# Nanobody replacements against ribosomal protein bS20

The target was small ribosomal subunit protein bS20 from Spirochaetota.

Target sequence: MEGDLASKNLSAEKRHRQSERRRIHNKSVKSALRTCVKKLVNAVHEKDKTAAETYMRELTKQFDTAARKGIIKLNTAARKKSRMQKLVNTLMA

Starting nanobody, numbered sequentially: QLQLVESGGGLVQAGGSMRLSCAASRNTEYMELGWHRQAPGKQRELVAKIVLEYPDYADSVKGRFTISRDNTKNTVYLQMNSLKVEDTAVYYCAAENMRTRETYWGQGTQVTVSS

Computed backbone of the complex, before any changes:
Amino acid sequence: MEGDLASKNLSAEKRHRQSERRRIHNKSVKSALRTCVKKLVNAVHEKDKTAAETYMRELTKQFDTAARKGIIKLNTAARKKSRMQKLVNTLMA
Amino acid sequence: QLQLVESGGGLVQAGGSMRLSCAASRNTEYMELGWHRQAPGKQRELVAKIVLEYPDYADSVKGRFTISRDNTKNTVYLQMNSLKVEDTAVYYCAAENMRTRETYWGQGTQVTVSS
Repeated sequence: MEGDLASKNLSAEKRHRQSERRRIHNKSVKSALRTCVKKLVNAVHEKDKTAAETYMRELTKQFDTAARKGIIKLNTAARKKSRMQKLVNTLMA
Repeated sequence: QLQLVESGGGLVQAGGSMRLSCAASRNTEYMELGWHRQAPGKQRELVAKIVLEYPDYADSVKGRFTISRDNTKNTVYLQMNSLKVEDTAVYYCAAENMRTRETYWGQGTQVTVSS
């Protein structure tokens, strides 16, 4: 009985640690997504077409990866990519 | 063909707040909108600009000024807080077509900050 309770407590602690590491990782990925957006926005403000195109491709990759991993919802990624492409288009068109 | 009309300027004491408005005669959603200022004897300088929902600020006004827009009214705003005497200038609204780089200017509104 006591060994069974101790085993359940260890299992719960392991699940908690895995959940906490996943939460921290997801927060880090979301922070990187915000940085990616900021880089693109800055390139548009500076009227740097080459940087804007480069950062748009990088943004697309990172958002697609985050959506595939379930860190952000698919619709959230699609909407942000669309908004960012619209922003790039103000510079390119 | 695009007309910009500034309003909201006037006299304010240092530390005070003021909101400038700029109404456009046509849709400006895909244009870069901005506020510039020119103090007596100085060159016109950028204060803030905005493309879609993304602003950018001059270092001298970061944290004190906020640019925003209301596309339904074709209007851009500049909320100015913690005003300093050095903010005294004529403030000009600007709109730039990002593709052609053609820029339209308002006639300006005076902001005077007294100590």

All structures and changes in binding were computed, not measured.

## Step 1: Tyr30Asp/Arg99Lys/Arg101Trp

Tyr30Asp/Arg99Lys/Arg101Trp greatly reduced predicted binding relative to the starting design, which remained the parent (the best design so far). In the parent, binder Tyr30, Arg99 and Arg101 lay against target Lys86, Ala93 and Lys47, respectively. The variant could not be placed reliably, and no single replacement could be blamed.

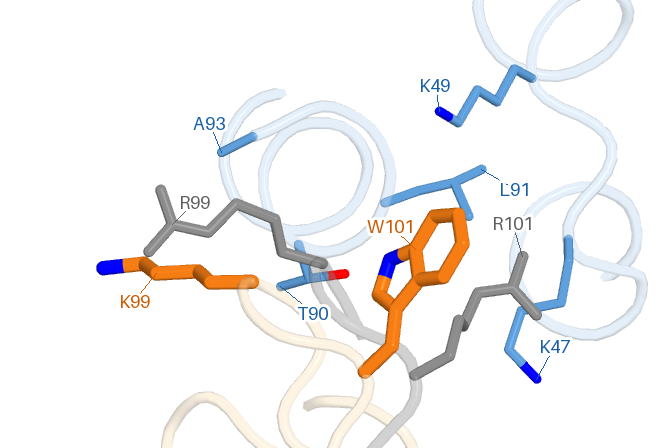
Arg101Trp and Arg99Lys overlaid on the parent pose, with old side chains gray, new ones orange, and target Lys47, Thr90, Leu91 and Ala93 blue. The close-ups each come from a single predicted structure, whose polar contacts are dashed; the discussion ignores those that don't recur across predictions.

## Step 2: Glu29Asp

Predicted affinity decreased with Glu29Asp, which was not kept. Binder Glu29, in CDR1, had no persistent target contact, and aspartate retains its charge on a shorter side chain. The contacts did not explain why the variant lacked a well-defined pose.

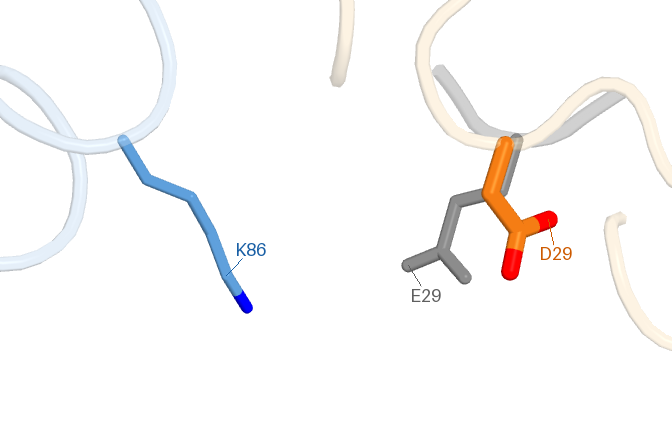
Glu29Asp shown with target Lys86.

## Step 3: Glu29Asp/Tyr54Phe/Asp56Tyr

The modelled interaction got weaker with Glu29Asp/Tyr54Phe/Asp56Tyr, and the parent was retained. In its CDR2, Tyr54 touched target Val41 and Met84, while Asp56 rested against target His45. The variant's placement was uncertain. Because Glu29Asp had been unfavorable alone, this step said little about the two CDR2 replacements.

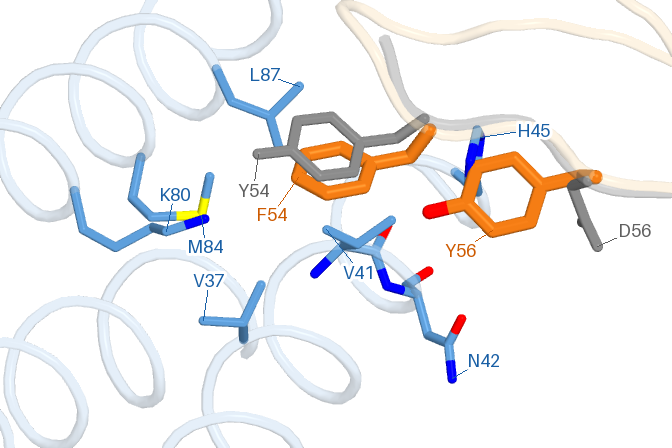
Tyr54Phe and Asp56Tyr superimposed on the parent pose, with target Val41, His45, Met84 and Leu87.

## Step 4: Arg101Ser

Arg101Ser made the nanobody much less likely to bind, by the model, and was discarded. Binder Arg101, in CDR3, had touched target Lys47 despite their shared positive charge. Serine removed that pairing of like charges, yet no dependable pose emerged, so the contacts offered no clear explanation.

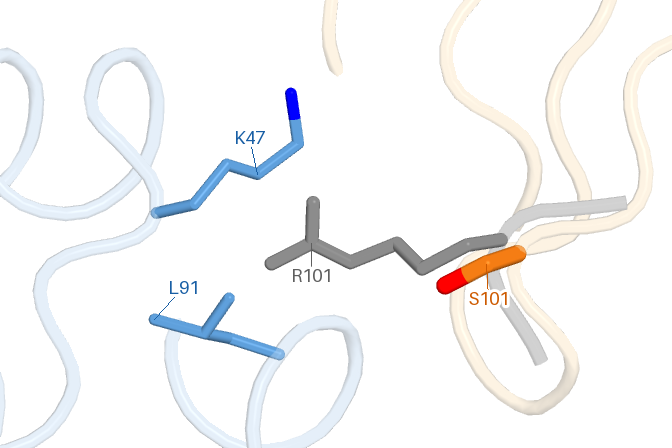
Arg101Ser overlaid on the parent pose, with target Lys47 and Leu91.

## Step 5: Glu29Arg/Tyr30His/Arg99Pro

Predicted affinity decreased sharply with Glu29Arg/Tyr30His/Arg99Pro, leaving the parent in place. Histidine offered a smaller ring where binder Tyr30 had met target Lys86, and the charge at binder position 29 was reversed. Proline may also have constrained CDR3 near target Ala93. These effects could not be separated, and the bound arrangement was unresolved.

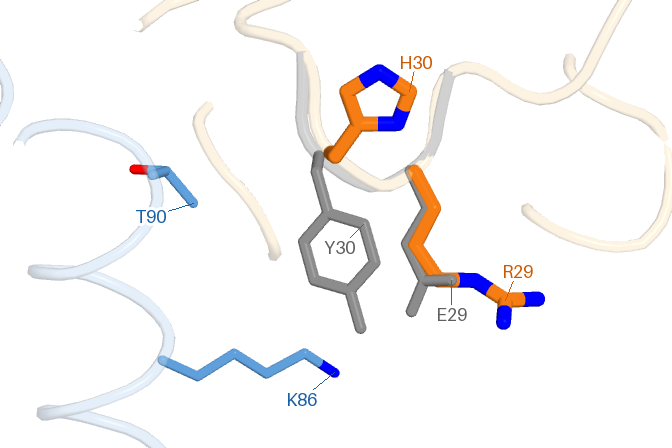
Tyr30His and Glu29Arg laid onto the parent pose, with target Lys86 and Thr90.

## Step 6: Val51Ile/Tyr54Phe/Asp56Tyr

Predicted binding was improved by Val51Ile/Tyr54Phe/Asp56Tyr, and this variant became the parent. Binder Ile51 kept valine's contacts with target His45 and Leu87 and also reached Thr90, as binder Leu52 now did. Phe54 retained its backbone hydrogen bond to target His45 and added Leu87 to its contacts with Val41 and Met84. Tyr56, like the aspartate, lay against target His45.

A more hydrophobic CDR2 plausibly suited this largely nonpolar helical surface, although no replacement was tested alone.

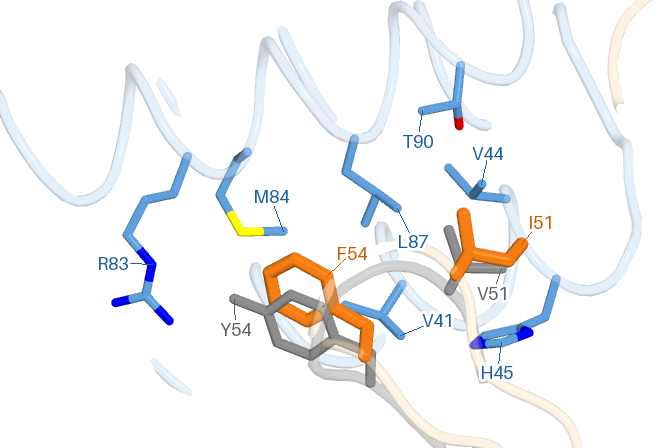
Tyr54Phe and Val51Ile with target Val41, His45, Met84, Leu87 and Thr90.

## Step 7: Ile51Thr/Phe54Thr/Glu96Asp

Ile51Thr/Phe54Thr/Glu96Asp was expected to reduce affinity substantially and was dropped. The threonines put smaller, more polar side chains at two binder positions that had covered target Leu87. Aspartate shortened the side chain that formed a salt bridge with target Lys47. Either loss could have mattered, but no reliable pose was available to show the new contacts.

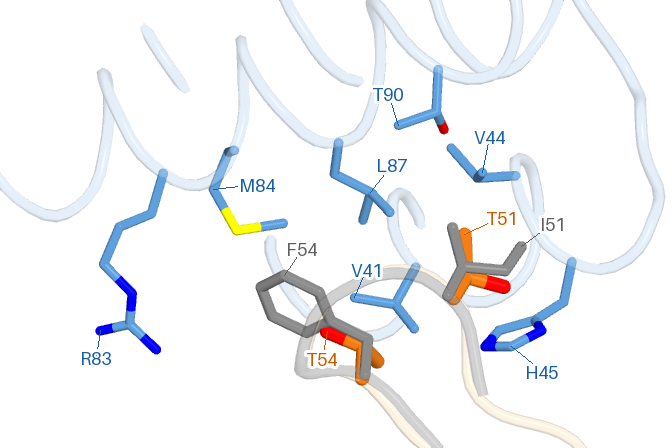
Phe54Thr and Ile51Thr overlaid on the parent pose, with target Val41, His45, Met84, Leu87 and Thr90.

## Step 8: Tyr30Ala/Met98Tyr/Arg101Leu

With Tyr30Ala/Met98Tyr/Arg101Leu, the modelled interaction got much weaker, and the parent stood. Binder Ala30 lost the tyrosine's contact with target Lys86. Tyr98 touched only target Thr90, whereas methionine had also reached Lys47, and binder Leu101 made no lasting contact. Thinner packing around both target lysines may have contributed, though each replacement's share was unknown.

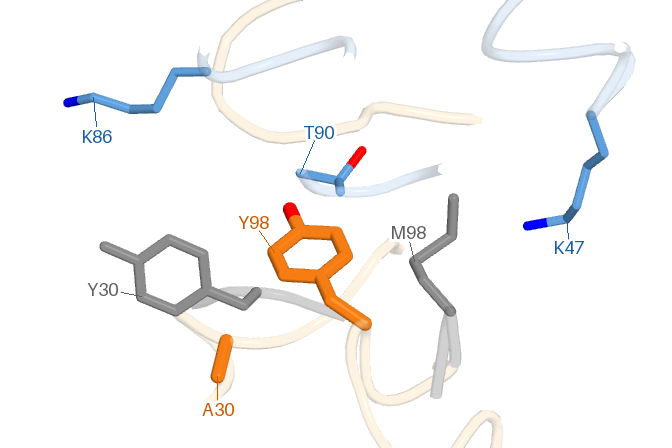
Met98Tyr and Tyr30Ala with target Lys47, Lys86 and Thr90.

## Step 9: Lys49Asp/Phe54Tyr/Arg101Gly

Lys49Asp/Phe54Tyr/Arg101Gly strongly reduced predicted binding and was not carried forward. Binder Lys49 had lain against target His45 and hydrogen-bonded to its backbone. Aspartate is much shorter and cannot donate that bond, which suggested one possible cause. However, the variant had no clear placement, and the other two replacements confounded the comparison.

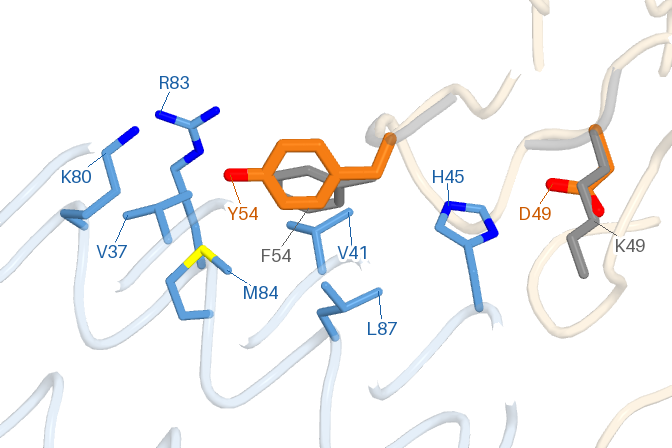
Phe54Tyr and Lys49Asp superimposed on the parent pose, with target Val41, His45, Met84 and Leu87.

## Step 10: Met31Tyr

Met31Tyr decreased predicted affinity and was set aside. Neither side chain at this binder position held a target contact, but the pose shifted. Binder Glu29 gained a salt bridge with target Arg83, while Ile51 and Phe54 reached target Val41 and Val37, respectively. Binder Glu32 lost its salt bridge with target Lys47, and binder Lys49 lost its hydrogen bond to the target His45 backbone. Those losses apparently outweighed the gains.

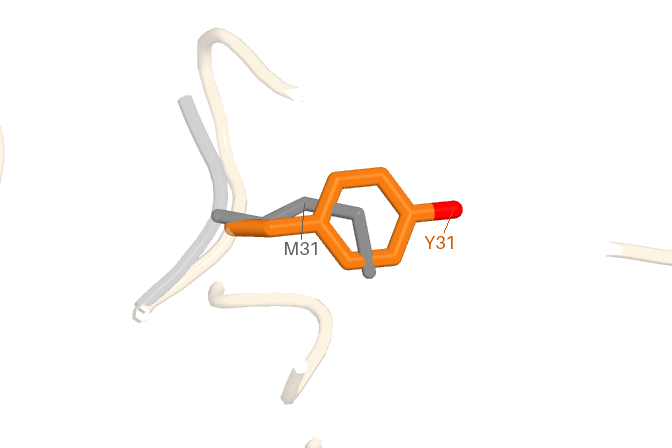
Met31Tyr with the parent laid onto the new pose and no target residue close enough to draw.

## Step 11: Thr28Val

Predicted binding was essentially unchanged by Thr28Val, so the parent kept threonine. The replacement exchanged a hydroxyl for a methyl group in a CDR1 side chain of similar shape. Neither residue engaged the target consistently, in keeping with the neutral result.

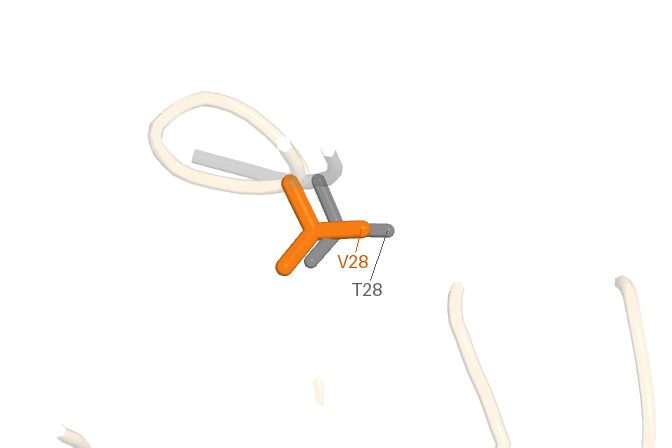
Thr28Val, with no target residue near enough to show.

## Step 12: Phe54Asp

By the model, the Phe54Asp variant was far less likely to bind, and it was rejected. The ring of binder Phe54 had sat among target Val41, Met84 and Leu87, whereas the variant found no convincing pose. Aspartate probably fitted poorly because it offers little nonpolar surface and its charge is costly to bury.

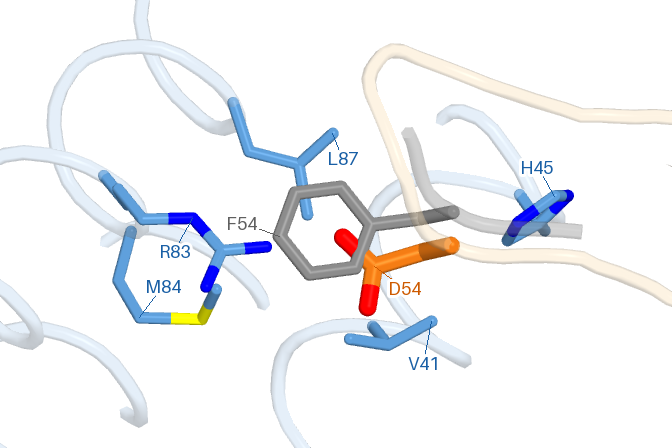
Phe54Asp with target Val41, His45, Arg83, Met84 and Leu87.

## Step 13: Arg101Gly

Predicted affinity increased with Arg101Gly, which was carried into the parent. Glycine gave up the arginine's contact with target Lys47. Elsewhere, binder Glu32 gained a hydrogen bond to target His45, Glu96 settled against target Lys47, and Met98 reached target Val44, while Ile51 lost contact with target His45.

Removing the side chain may have let neighboring residues fit more closely. Charge relief alone was an insufficient explanation, since serine had fared badly in step 4, albeit in a different parent.

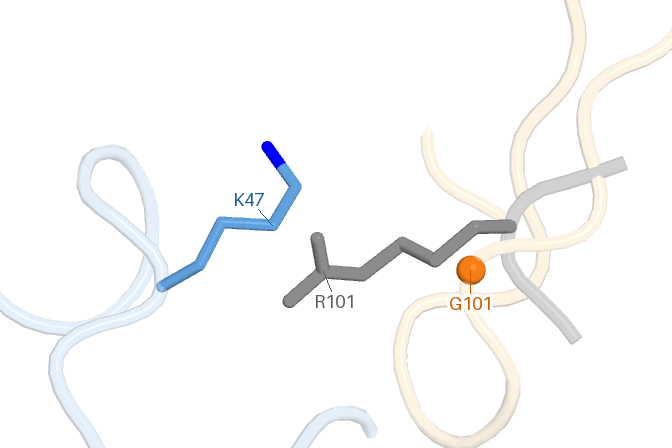
Arg101Gly shown with target Lys47.

## Step 14: Arg99Phe

The modelled interaction became far weaker with Arg99Phe, so arginine stayed. Binder Arg99 had touched target Ala93 and hydrogen-bonded to the backbone of target Asn89. A phenyl ring cannot make such bonds and may have been a poor match for the target's C-terminal end. The variant's own contacts could not be established.

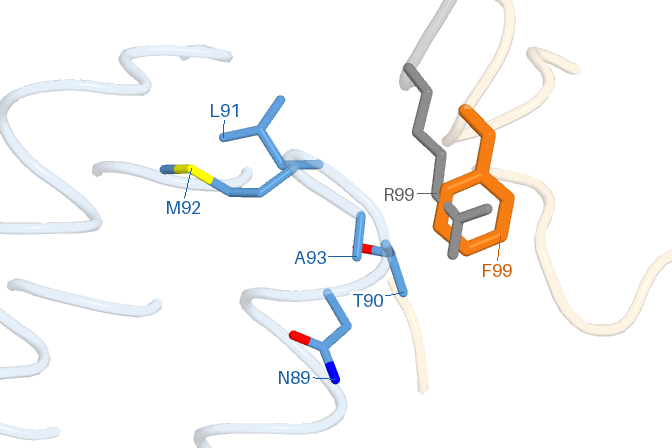
Arg99Phe overlaid on the parent pose, with target Asn89 through Ala93.

## Step 15: Lys49Tyr/Leu52Asn/Phe54Ile

A large decrease in predicted affinity followed Lys49Tyr/Leu52Asn/Phe54Ile, and the parent was retained. The binder lost the amine that had bonded to the target His45 backbone, the leucine that had covered target Lys86, Leu87 and Thr90, and the ring beside target Val41 and Met84. Any of these could have contributed, and the resulting pose was uncertain.

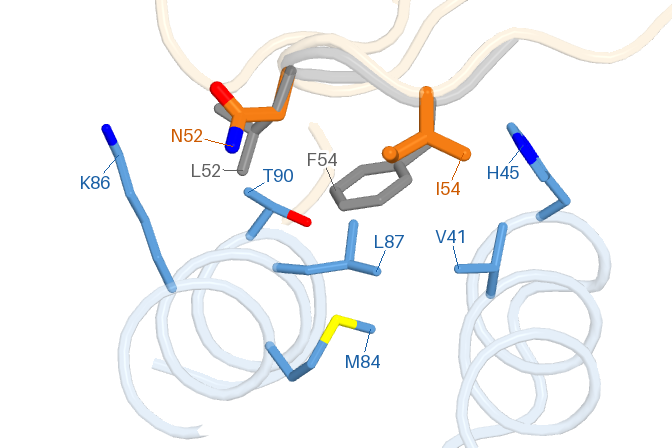
Phe54Ile and Leu52Asn laid onto the parent pose, with target Val41, Met84, Lys86, Leu87 and Thr90.

## Step 16: Ile51Val/Leu52Arg/Glu96Met

Ile51Val/Leu52Arg/Glu96Met was expected to reduce affinity greatly and was not kept. Binder Met96 could not reproduce the glutamate's salt bridge with target Lys47, Arg52 put positive charge where leucine had met target Lys86, and Val51 shortened a side chain that had reached target Thr90. Poorer charge matching was a plausible cause, but the variant could not be positioned with confidence.

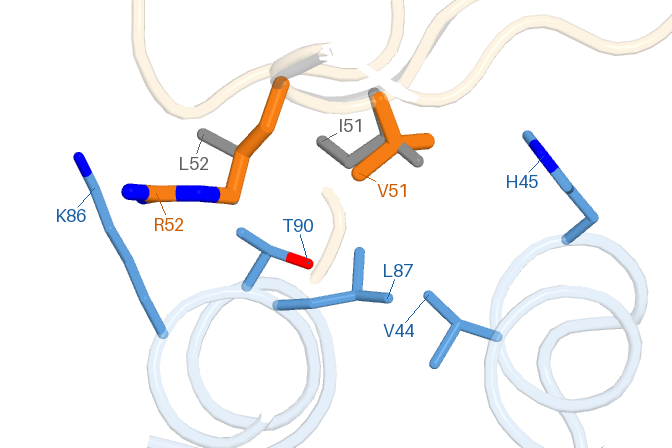
Leu52Arg and Ile51Val superimposed on the parent pose, with target His45, Lys86, Leu87 and Thr90.

## Step 17: Asn97Thr

Asn97Thr was expected to enhance affinity and gave the new parent. Neither residue at binder position 97 contacted the target persistently, and binder Arg99 lost its hydrogen bond to the target Asn89 backbone. The contacts did not account for the gain, though the branched threonine may have influenced the shape of CDR3.

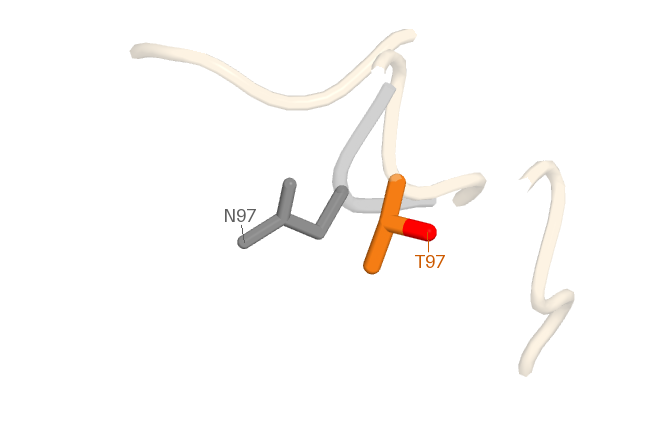
Asn97Thr, with no target residue close enough to draw.

## Step 18: Leu52Arg

Predicted binding was greatly reduced by Leu52Arg alone, and leucine was retained. Binder Arg52 still touched target Lys86 and Leu87 but no longer reached Thr90, and the pose shifted. A positive side chain probably sat poorly beside a lysine and a leucine, whose hydrocarbon portions suit a nonpolar partner.

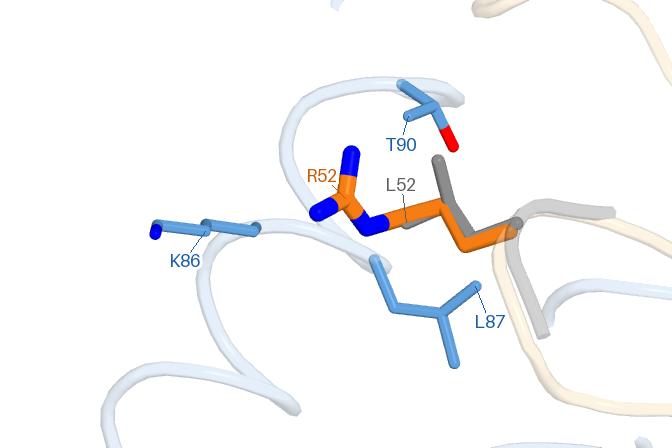
Leu52Arg with target Lys86, Leu87 and Thr90.

## Step 19: Tyr56Thr

Tyr56Thr made the modelled interaction much weaker and was discarded. Binder Tyr56 had rested against target His45, whereas Thr56 hydrogen-bonded to target Arg34 in a different pose. The ring may have helped hold this parent in place, although the starting design had reached target His45 with aspartate at the same position.

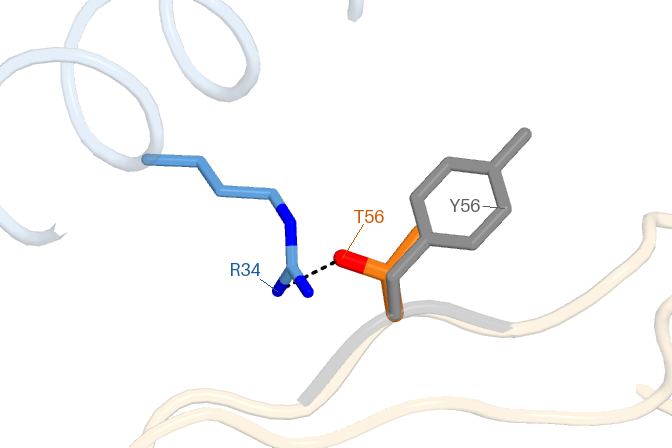
Tyr56Thr and target Arg34, with the parent laid onto the new pose.

## Final design: Val51Ile/Tyr54Phe/Asp56Tyr/Asn97Thr/Arg101Gly

The best design combined steps 6, 13 and 17. Its predicted binding was greatly improved over the start, and its interface was modelled with confidence.

Final sequence: QLQLVESGGGLVQAGGSMRLSCAASRNTEYMELGWHRQAPGKQRELVAKIILEFPYYADSVKGRFTISRDNTKNTVYLQMNSLKVEDTAVYYCAAETMRTGETYWGQGTQVTVSS

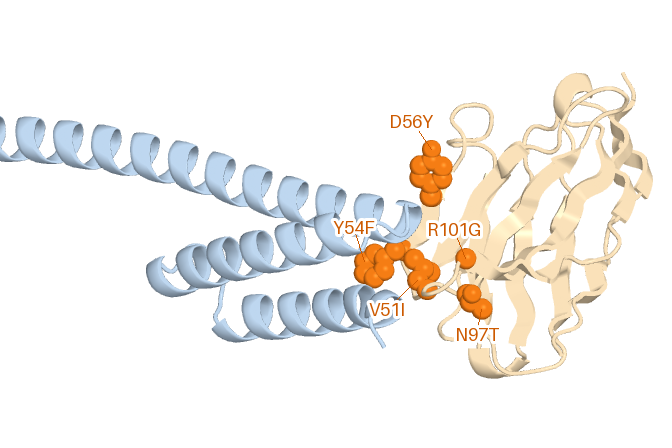
The final complex, with the target pale blue, the binder pale orange and side chains that differ from the start as orange spheres.

The predictions favored a hydrophobic CDR2 against the target helices. Aliphatic binder Ile51 and Leu52 covered target Leu87 and Thr90, aromatic Phe54 met target Val41, Met84 and Leu87, and Tyr56 lay against target His45. From the other loops, binder Met98 spanned target Val44, Lys47, Thr90 and Leu91, and Tyr30 touched target Lys86.

Polar contacts completed the favored interface. Acidic binder Glu32 and Glu96 paired with target Lys47, and Glu53 with target Arg83. The long donor side chains of binder Lys49 and Arg99 reached the target backbone at His45 and Ala93, respectively. Binder Thr97 and Gly101 were preferred without making steady contacts themselves.

The predictions disfavored aspartate at binder position 54, arginine at 52, threonine at 56, phenylalanine at 99 and, in the starting design, serine at 101. Positions without direct contacts also called for care, since Glu29Asp and Met31Tyr each decreased predicted affinity.